A binder for this site on a serine/threonine protein kinase from Archangiaceae faced a chemically mixed surface: loops that interleave acidic and aliphatic side chains, next to strands and helices bearing tryptophans and basic residues. The problem was to cover the greasy parts without leaving polar groups short of partners. The binder was a nanobody, and both chains are numbered sequentially here, with no antibody scheme.

Target sequence: MVLSVLVSLLVVTAPSGDGWNTYANSRYGYSVAVPAGLQGQGESGNGDGQEFQDSTGKAVLKVWASPVVELDGTPESKTDLAWNRKAAVERWRKQKVRITYQPKGKGWWVLSGEDSQGRVLYLKQLEKEGVVYGFEWSHPKGAKAWQDATARIARDFKLP

Starting nanobody: QVQLVESGGGLVQAGGSLRLSCAASGSISSKDITGWYRQAPGKQRELVATIDSHDVTHYADSVKGRFTISRDNAKNTVYLQMNSLKPEDTAVYYCRHIHFSVHSPSVYWGQGTQVTVSS

Computed backbone of the complex, before any changes:
């Protein structure tokens, strides 16, 4: 039996010299730096974003955008930055992710955490002109291959 | 991707009834939210009714007591029962479907169905 590894072409404009790539989302106009060795898993059906994984599946970058809308016509149901943060905190609670760092500022917030499987997670969201943009980066704690990757992803996450 | 099929619009005399349907297919879940909006000529689009995944409903004041939103999860269909129709209910009615993925909502709109209430 032959075990075949499918090598998917990354949807990128140009690779960098250190093996990193760029994912540019045509629907929402954002772009994100993709760490070397990660392969795209296919853009979502509605074009909001994509998940990227390394060969082990333990280093994962998810990136997306969504519009701000009122779910039920009340201001309290508006899916703005604060609503999204509340949803993310609840999602991480259900996943047993312990929050370790949670800064916020005008138009953005970050959650950092550790899960029960020894992974660290970094989630950032920003709001601009009625759209919430985000990425979630996770990898094994202490993995040398991913040292400094978080800072580069966050630095190179560009909104339109 | 969510595909929406709207039906049930038409011409009706004041005091009559119509039932609109919005059938969703594709990447949907029982946690999605559906609502009906309407737009009359020269007016802004306005909320009519919403129903969430726990069957909690909201209605615009102008339709409370006359319109009922409901859901059939087996058919992935949301209905708007419109009773005691008035000429001011004349509008294009749009289904809005919100799909919740892992991270955030995605918003879909139907093409609209005309409701005309004659006096």
């Amino acid at each position: 039996m032959v075990l075949s590894v499918l090598v998917s072409l990354l949807v990128v404009t140009a690779p960098s010299g250190d093996g990193w790539n760029t994912y540019a989302n045509s629907r929402y106009g954002y772009s994100v730096a993709v760490p070397a060795g990660l392969q795209g898993q296919g853009e979502s059906g509605n074009g909001d974003g994509q998940e990227f994984q390394d060969s082990t599946g333990k280093a994962v970058l998810k990136v997306w955008a969504s519009p701000v809308v009122e779910l039920d016509g009340t201001p309290e149901s508006k899916t703005d930055l604060a609503w999204n943060r509340k949803a993310a905190v609840e999602r991480w609670r259900k996943q047993k992710v312990r929050i370790t760092y949670q800064p916020k500022g005008k138009g953005w917030w970050v959650l950092s955490g550790e899960d029960s499987q020894g992974r660290v997670l970094y989630l950032k969201q920003l709001e601009k002109e009625g759209v919430v943009y985000g990425f979630e980066w996770s990898h094994p704690k202490g993995a040398k291959a991913w040292q400094d990757a978080t800072a580069r992803i966050a630095r190179d996450f560009k909104l339109p | 991707q969510v595909q929406l099929v709207e039906s049930g619009g038409g011409l009706v005399q004041a005091g009559g009834s119509l039932r609109l349907s919005c059938a969703a297919s594709g990447s949907i879940s029982s946690k999605d939210i559906t609502g009906w909006y309407r737009q009359a000529p020269g007016k802004q689009r306005e909320l009519v009714a919403t129903i969430d995944s726990h069957d909690v409903t909201h209605y615009a004041d102008s339709v409370k007591g006359r319109f009922t939103i409901s859901r059939d999860n087996a058919k992935n269909t949301v209905y708007l029962q419109m009773n005691s129709l008035k000429p001011e209910d004349t509008a294009v009615y749009y289904c809005r479907h919100i799909h919740f993925s892992v991270h955030s909502p995605s918003v879909y709109w139907g093409q609209g169905t005309q409701v005309t209430v004659s006096s």

No experimental affinity data support what follows, and every structure and outcome is a prediction. Each variant was built on, and compared with, the current lead, which at first was the starting nanobody.

The first variant was His58Asn/His103Tyr. The binder's His58, in CDR2, lay against the target's Asp72, and His103, in CDR3, against target Lys62 and Trp64. The pair was predicted to come out about level with the current lead and was not kept. Asn58 hydrogen-bonded to the Asp72 backbone, while Tyr103 kept the histidine's partners and reached target Arg91. Either both substitutions mattered little or their effects cancelled.

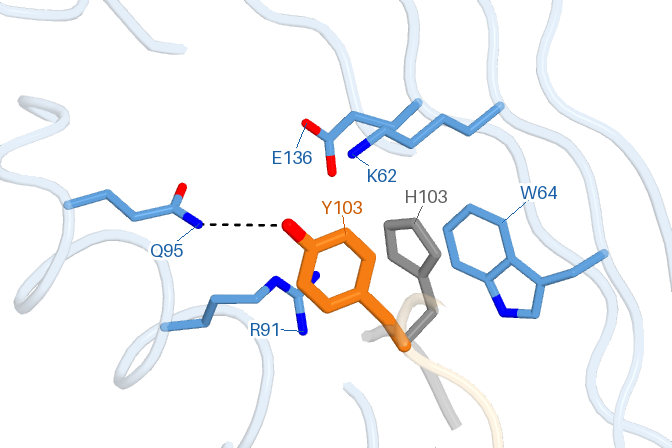
His103Tyr near target Lys62, Trp64, Arg91 and Glu136, with the old side chain gray, the new one orange and target residues blue. Only one of the repeated predictions is pictured each time, with dashes for its possible hydrogen bonds; the discussion ignores those that don't recur across predictions.

Arg96Tyr/Ser106Leu changed two polar CDR3 residues. Arg96 hydrogen-bonded to the backbone of target Glu70 and Leu71, and Ser106 to target Asn46. Modelling suggested much poorer binding, and no reliable complex emerged. Tyrosine cannot reproduce arginine's spread of donors and leucine's side chain has none, so either loss could have been responsible.

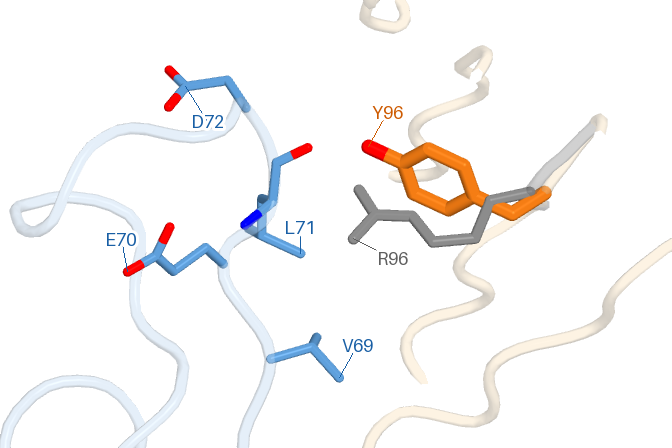
Arg96Tyr, overlaid on the lead's pose, beside target Glu70, Leu71 and Asp72.

His58Asn/Ile98Val altered the contact with Asp72 and shortened CDR3's Ile98, which rested on target Leu71. With this pair, predicted affinity fell sharply, and the binder's position became uncertain. Trimming two contacts with the same target loop may have been too much, though neither substitution could be blamed individually.

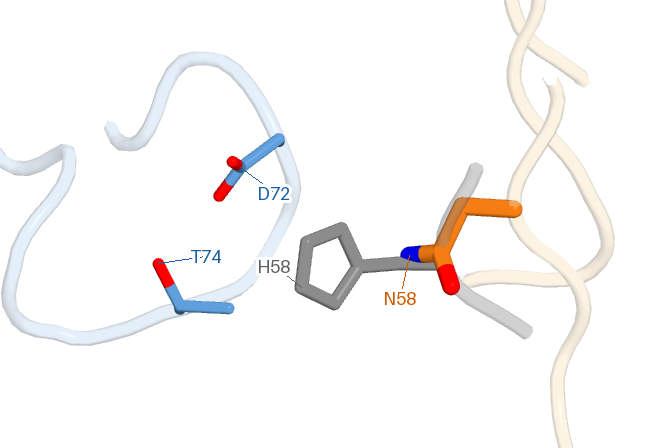
His58Asn with target Asp72 and Thr74.

Tyr108Trp enlarged a CDR3 residue that only grazed target Asn46. It was predicted to finish behind the current lead. The tryptophan made equally little contact, so the contacts did not explain the decline.

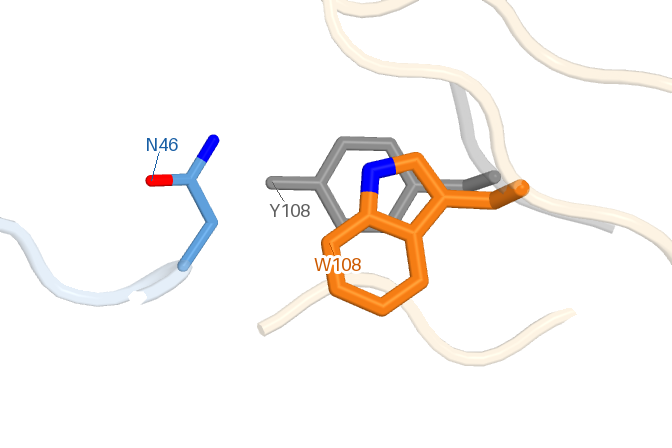
Tyr108Trp beside target Asn46.

Thr50Phe/His103Arg replaced the CDR2 threonine touching Asp72 and the histidine lying on Lys62 and Trp64. The calculation pointed to far weaker binding, with no dependable placement. Phenylalanine may have crowded the aspartate, or arginine may have been repelled by the target's Lys62 and Arg91.

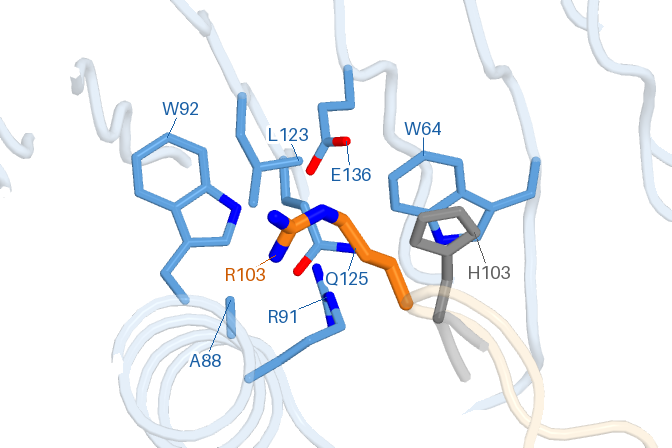
His103Arg, overlaid on the lead's pose, near target Trp64, Arg91 and Glu136.

Next came His58Tyr/Ile98Tyr/Tyr108Ala, at the positions meeting Asp72, Leu71 and, marginally, Asn46. Expected affinity dropped steeply, and the model settled on no clear arrangement. An aromatic ring might not have fitted beside Leu71, but three simultaneous changes left the cause open.

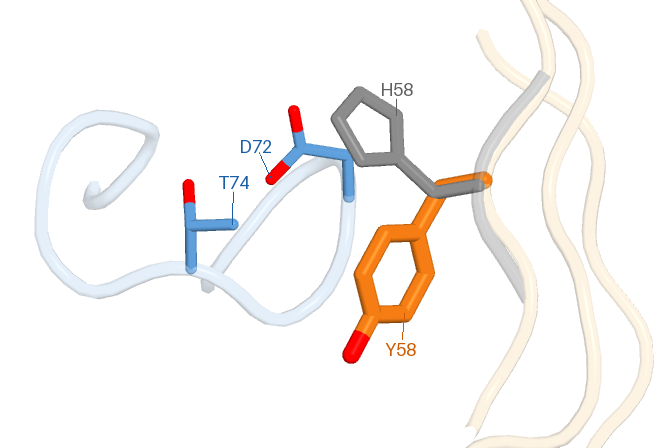
His58Tyr, overlaid on the lead's pose, with target Asp72 and Thr74.

Ser106Gly removed the side chain that hydrogen-bonded to Asn46. It came out far behind the current lead in the prediction, without a trustworthy pose. As a lone substitution, it showed that this position mattered, probably through the polar contact, although glycine could also have loosened CDR3.

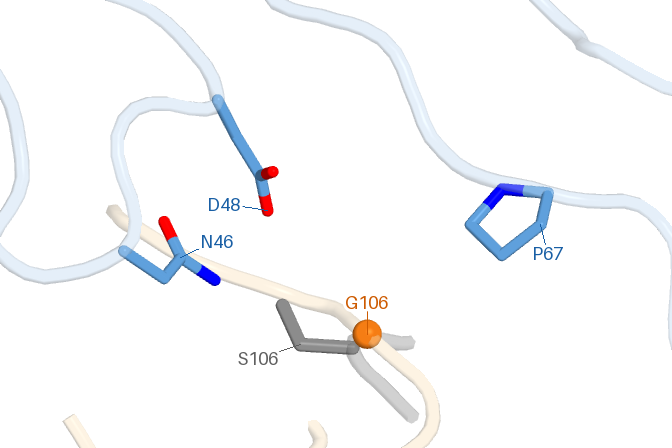
Ser106Gly, overlaid on the lead's pose, near target Asn46, Asp48 and Pro67.

Thr50Pro changed the CDR2 contact with Asp72. Modelling indicated poorer binding and left the docking in doubt. Proline lacks both threonine's hydroxyl and a backbone NH, so it may have disturbed the strand supporting this contact.

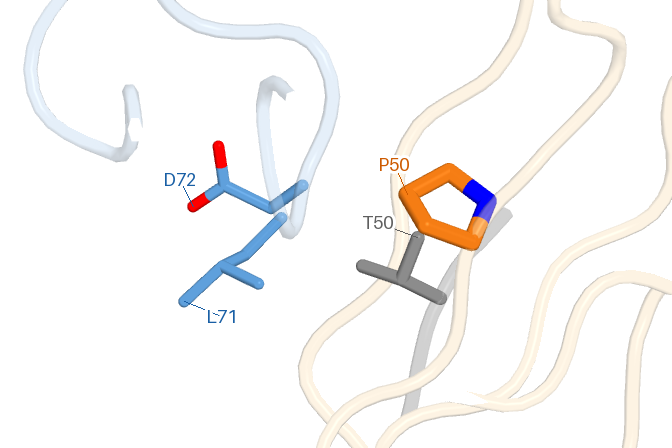
Thr50Pro next to target Leu71 and Asp72.

Ile33Pro replaced the CDR1 side chain that leaned on Leu71. Computed affinity fell a long way, and no convincing complex formed. The likely costs were lost hydrophobic cover for the leucine and a constrained CDR1 backbone.

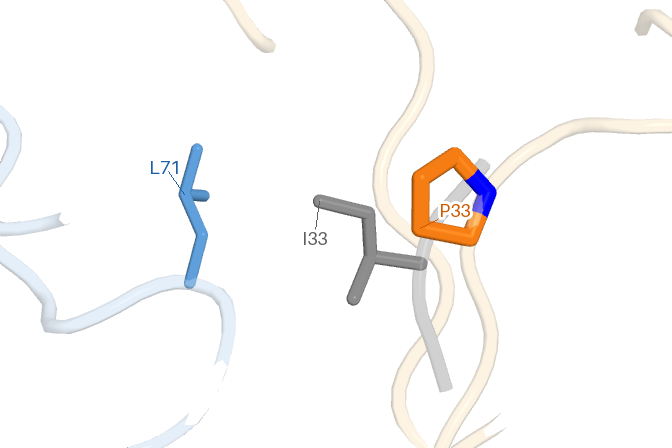
Ile33Pro facing target Leu71.

Val102Thr/Tyr108Lys involved the CDR3 valine whose backbone hydrogen-bonded to Arg91, and the tyrosine at the fringe of Asn46. The variant was predicted to trail the current lead, with an uncertain pose. Threonine could in principle have preserved a backbone bond, which made the loss of Tyr108 the more plausible, though unproven, cause.

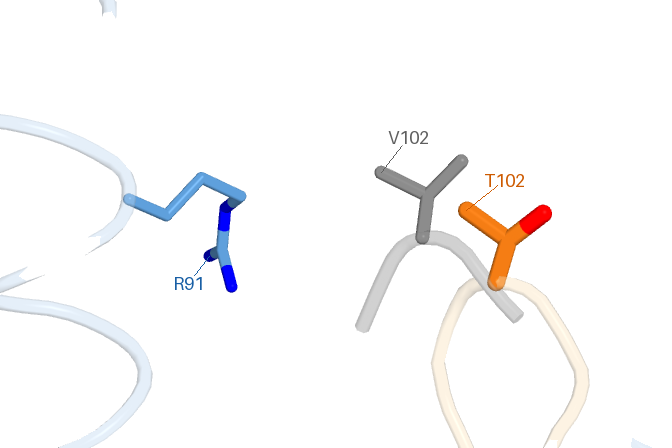
Val102Thr beside target Arg91.

Thr50Val/Ile98Glu removed a hydroxyl next to Asp72 and put an acid in place of the isoleucine on Leu71. The prediction was much weaker binding, with no credible placement. A carboxylate would be expected to sit badly among the target's Val69 and Leu71, though Val50 may have contributed.

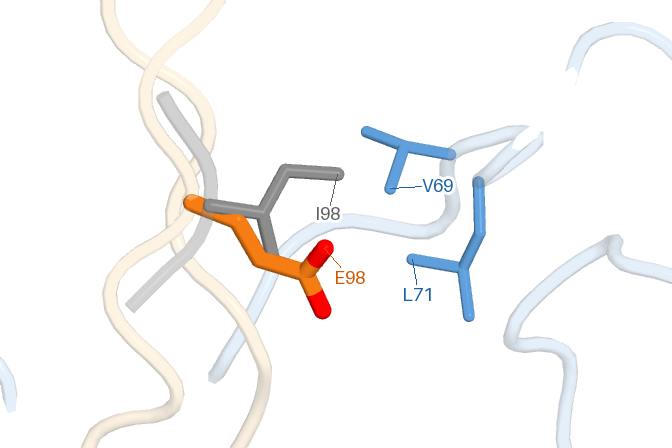
Ile98Glu, overlaid on the lead's pose, near target Val69 and Leu71.

Ile98Asp changed that same Leu71 contact alone. Predicted affinity plunged, and the binder could not be placed reliably. This supported the inference that position 98 needed a nonpolar side chain, since burying a charge against leucine strips it of water and offers nothing in return.

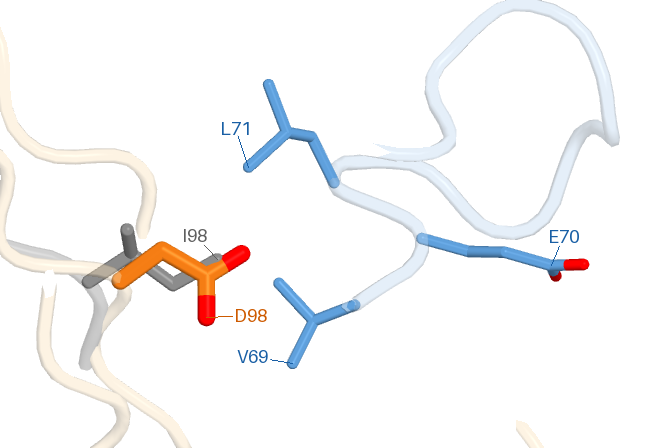
Ile98Asp, overlaid on the lead's pose, near target Val69, Glu70 and Leu71.

His103Tyr was then tried by itself, replacing the ring on Lys62 and Trp64. It was predicted to come out ahead and became the current lead. Tyr103 kept both partners, and the backbone of binder Pro105 gained a hydrogen bond to target Ser66, although binder Lys31 came near the like-charged target Lys94. The larger ring probably seated CDR3 better against the strands. In hindsight, His58Asn appeared to have offset this benefit in the first variant.

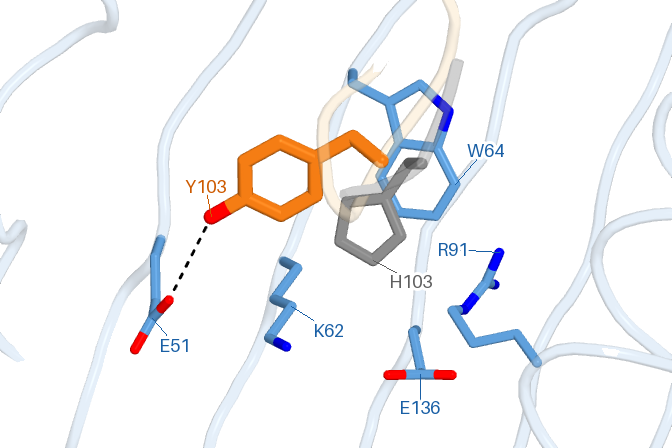
His103Tyr among target Lys62, Trp64, Arg91 and Glu136.

Ile98Val/Pro105Val was built on that lead. Ile98 touched Leu71, while Pro105, in CDR3, lay against target Thr79 and Trp83 and held the backbone bond to Ser66. Modelling suggested far better binding, and the pair was carried forward.

Val98 stayed on Leu71, and Val105 kept the Ser66 bond but now rested against target Pro67. Binder Ser104 gained a hydrogen bond to target Asp48 and contact with Ser66. The close approach of the two lysines disappeared, as did a bond from Ser106 to Asp48 and the contact of binder Gln1 with target Gly45. Removing proline may have let CDR3 settle into a better fit, but neither substitution was isolated. Val98 had also appeared in a poor variant with Asn58, so its effect seemed to depend on its surroundings.

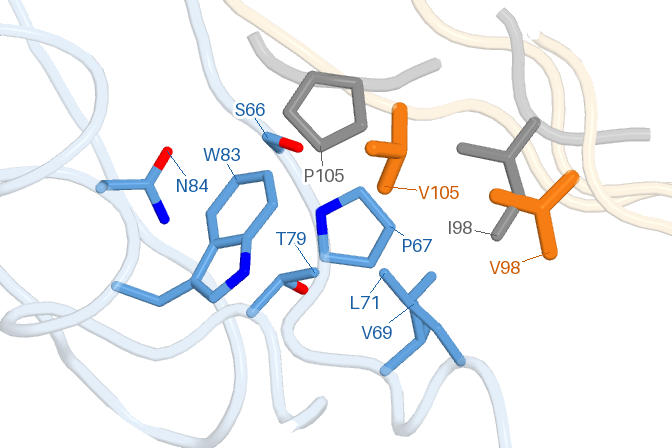
Pro105Val and Ile98Val with target Ser66, Pro67, Leu71, Thr79 and Trp83.

Phe100Ile/Val102Thr/Ser106His changed three CDR3 residues. In the current lead, Phe100 touched Leu71 and Trp83, Val102 only brushed Arg91, and Ser106 hydrogen-bonded to Asn46. With these substitutions, predicted affinity rose, and all three were kept.

Ile100 retained Leu71 but gave up Trp83. Thr102 lay against Arg91 and bonded to it through the backbone, while His106 rested on Asn46 and hydrogen-bonded to both Asn46 and Asp48. Ser104 exchanged its Ser66 contact for a bond to the backbone of target Ala65, and Val105 reached Thr79. Histidine plausibly supplied the polar side chain that glycine and leucine had lacked, although the credit belonged to the set.

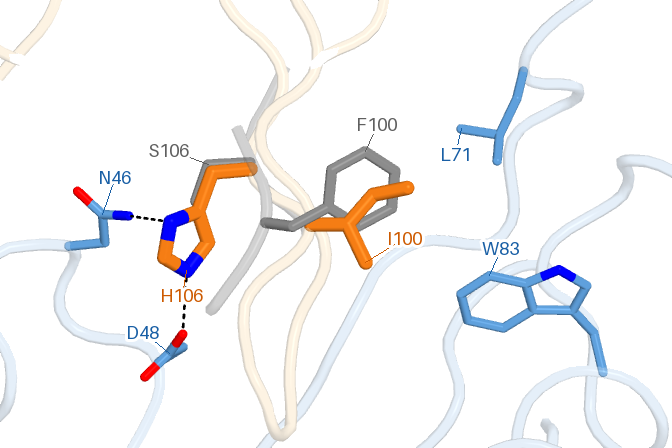
Phe100Ile and Ser106His with target Asn46, Asp48, Leu71 and Trp83.

That variant was the best overall, carrying Ile98Val/Phe100Ile/Val102Thr/His103Tyr/Pro105Val/Ser106His. It was predicted to bind far better than the starting nanobody, with a confidently modelled interface.

Final nanobody: QVQLVESGGGLVQAGGSLRLSCAASGSISSKDITGWYRQAPGKQRELVATIDSHDVTHYADSVKGRFTISRDNAKNTVYLQMNSLKPEDTAVYYCRHVHISTYSVHVYWGQGTQVTVSS

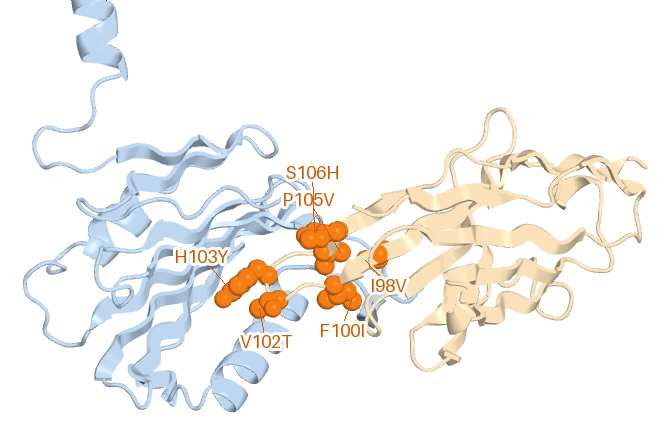
The final complex, with the target pale blue, the binder pale orange and side chains that differ from the start as orange spheres.

Overall, the predictions favored aliphatic side chains around the target's Leu71, supplied by binder Ile33, Val98 and Ile100. Binder Arg96 bonded to that loop's backbone, and Thr50 and His58 met Asp72. On the strands, they favored tyrosine at binder position 103, which in the final model lay against target Lys62, Trp64 and Arg91 and hydrogen-bonded to Lys62 and Glu136. The backbones of binder Thr102, Tyr103 and Val105 bonded to target Arg91, Trp64 and Ser66, respectively. The target's Asn46 and Asp48 were best served by hydrogen-bonding side chains, with His106 reaching both and Ser104 the aspartate.

The clearest things to avoid were an acid at binder position 98, proline at 33 or 50, glycine at 106 and tryptophan at 108. Replacing Arg96 or His58, or putting arginine at 103, also looked unfavorable, though that evidence came only from combined substitutions.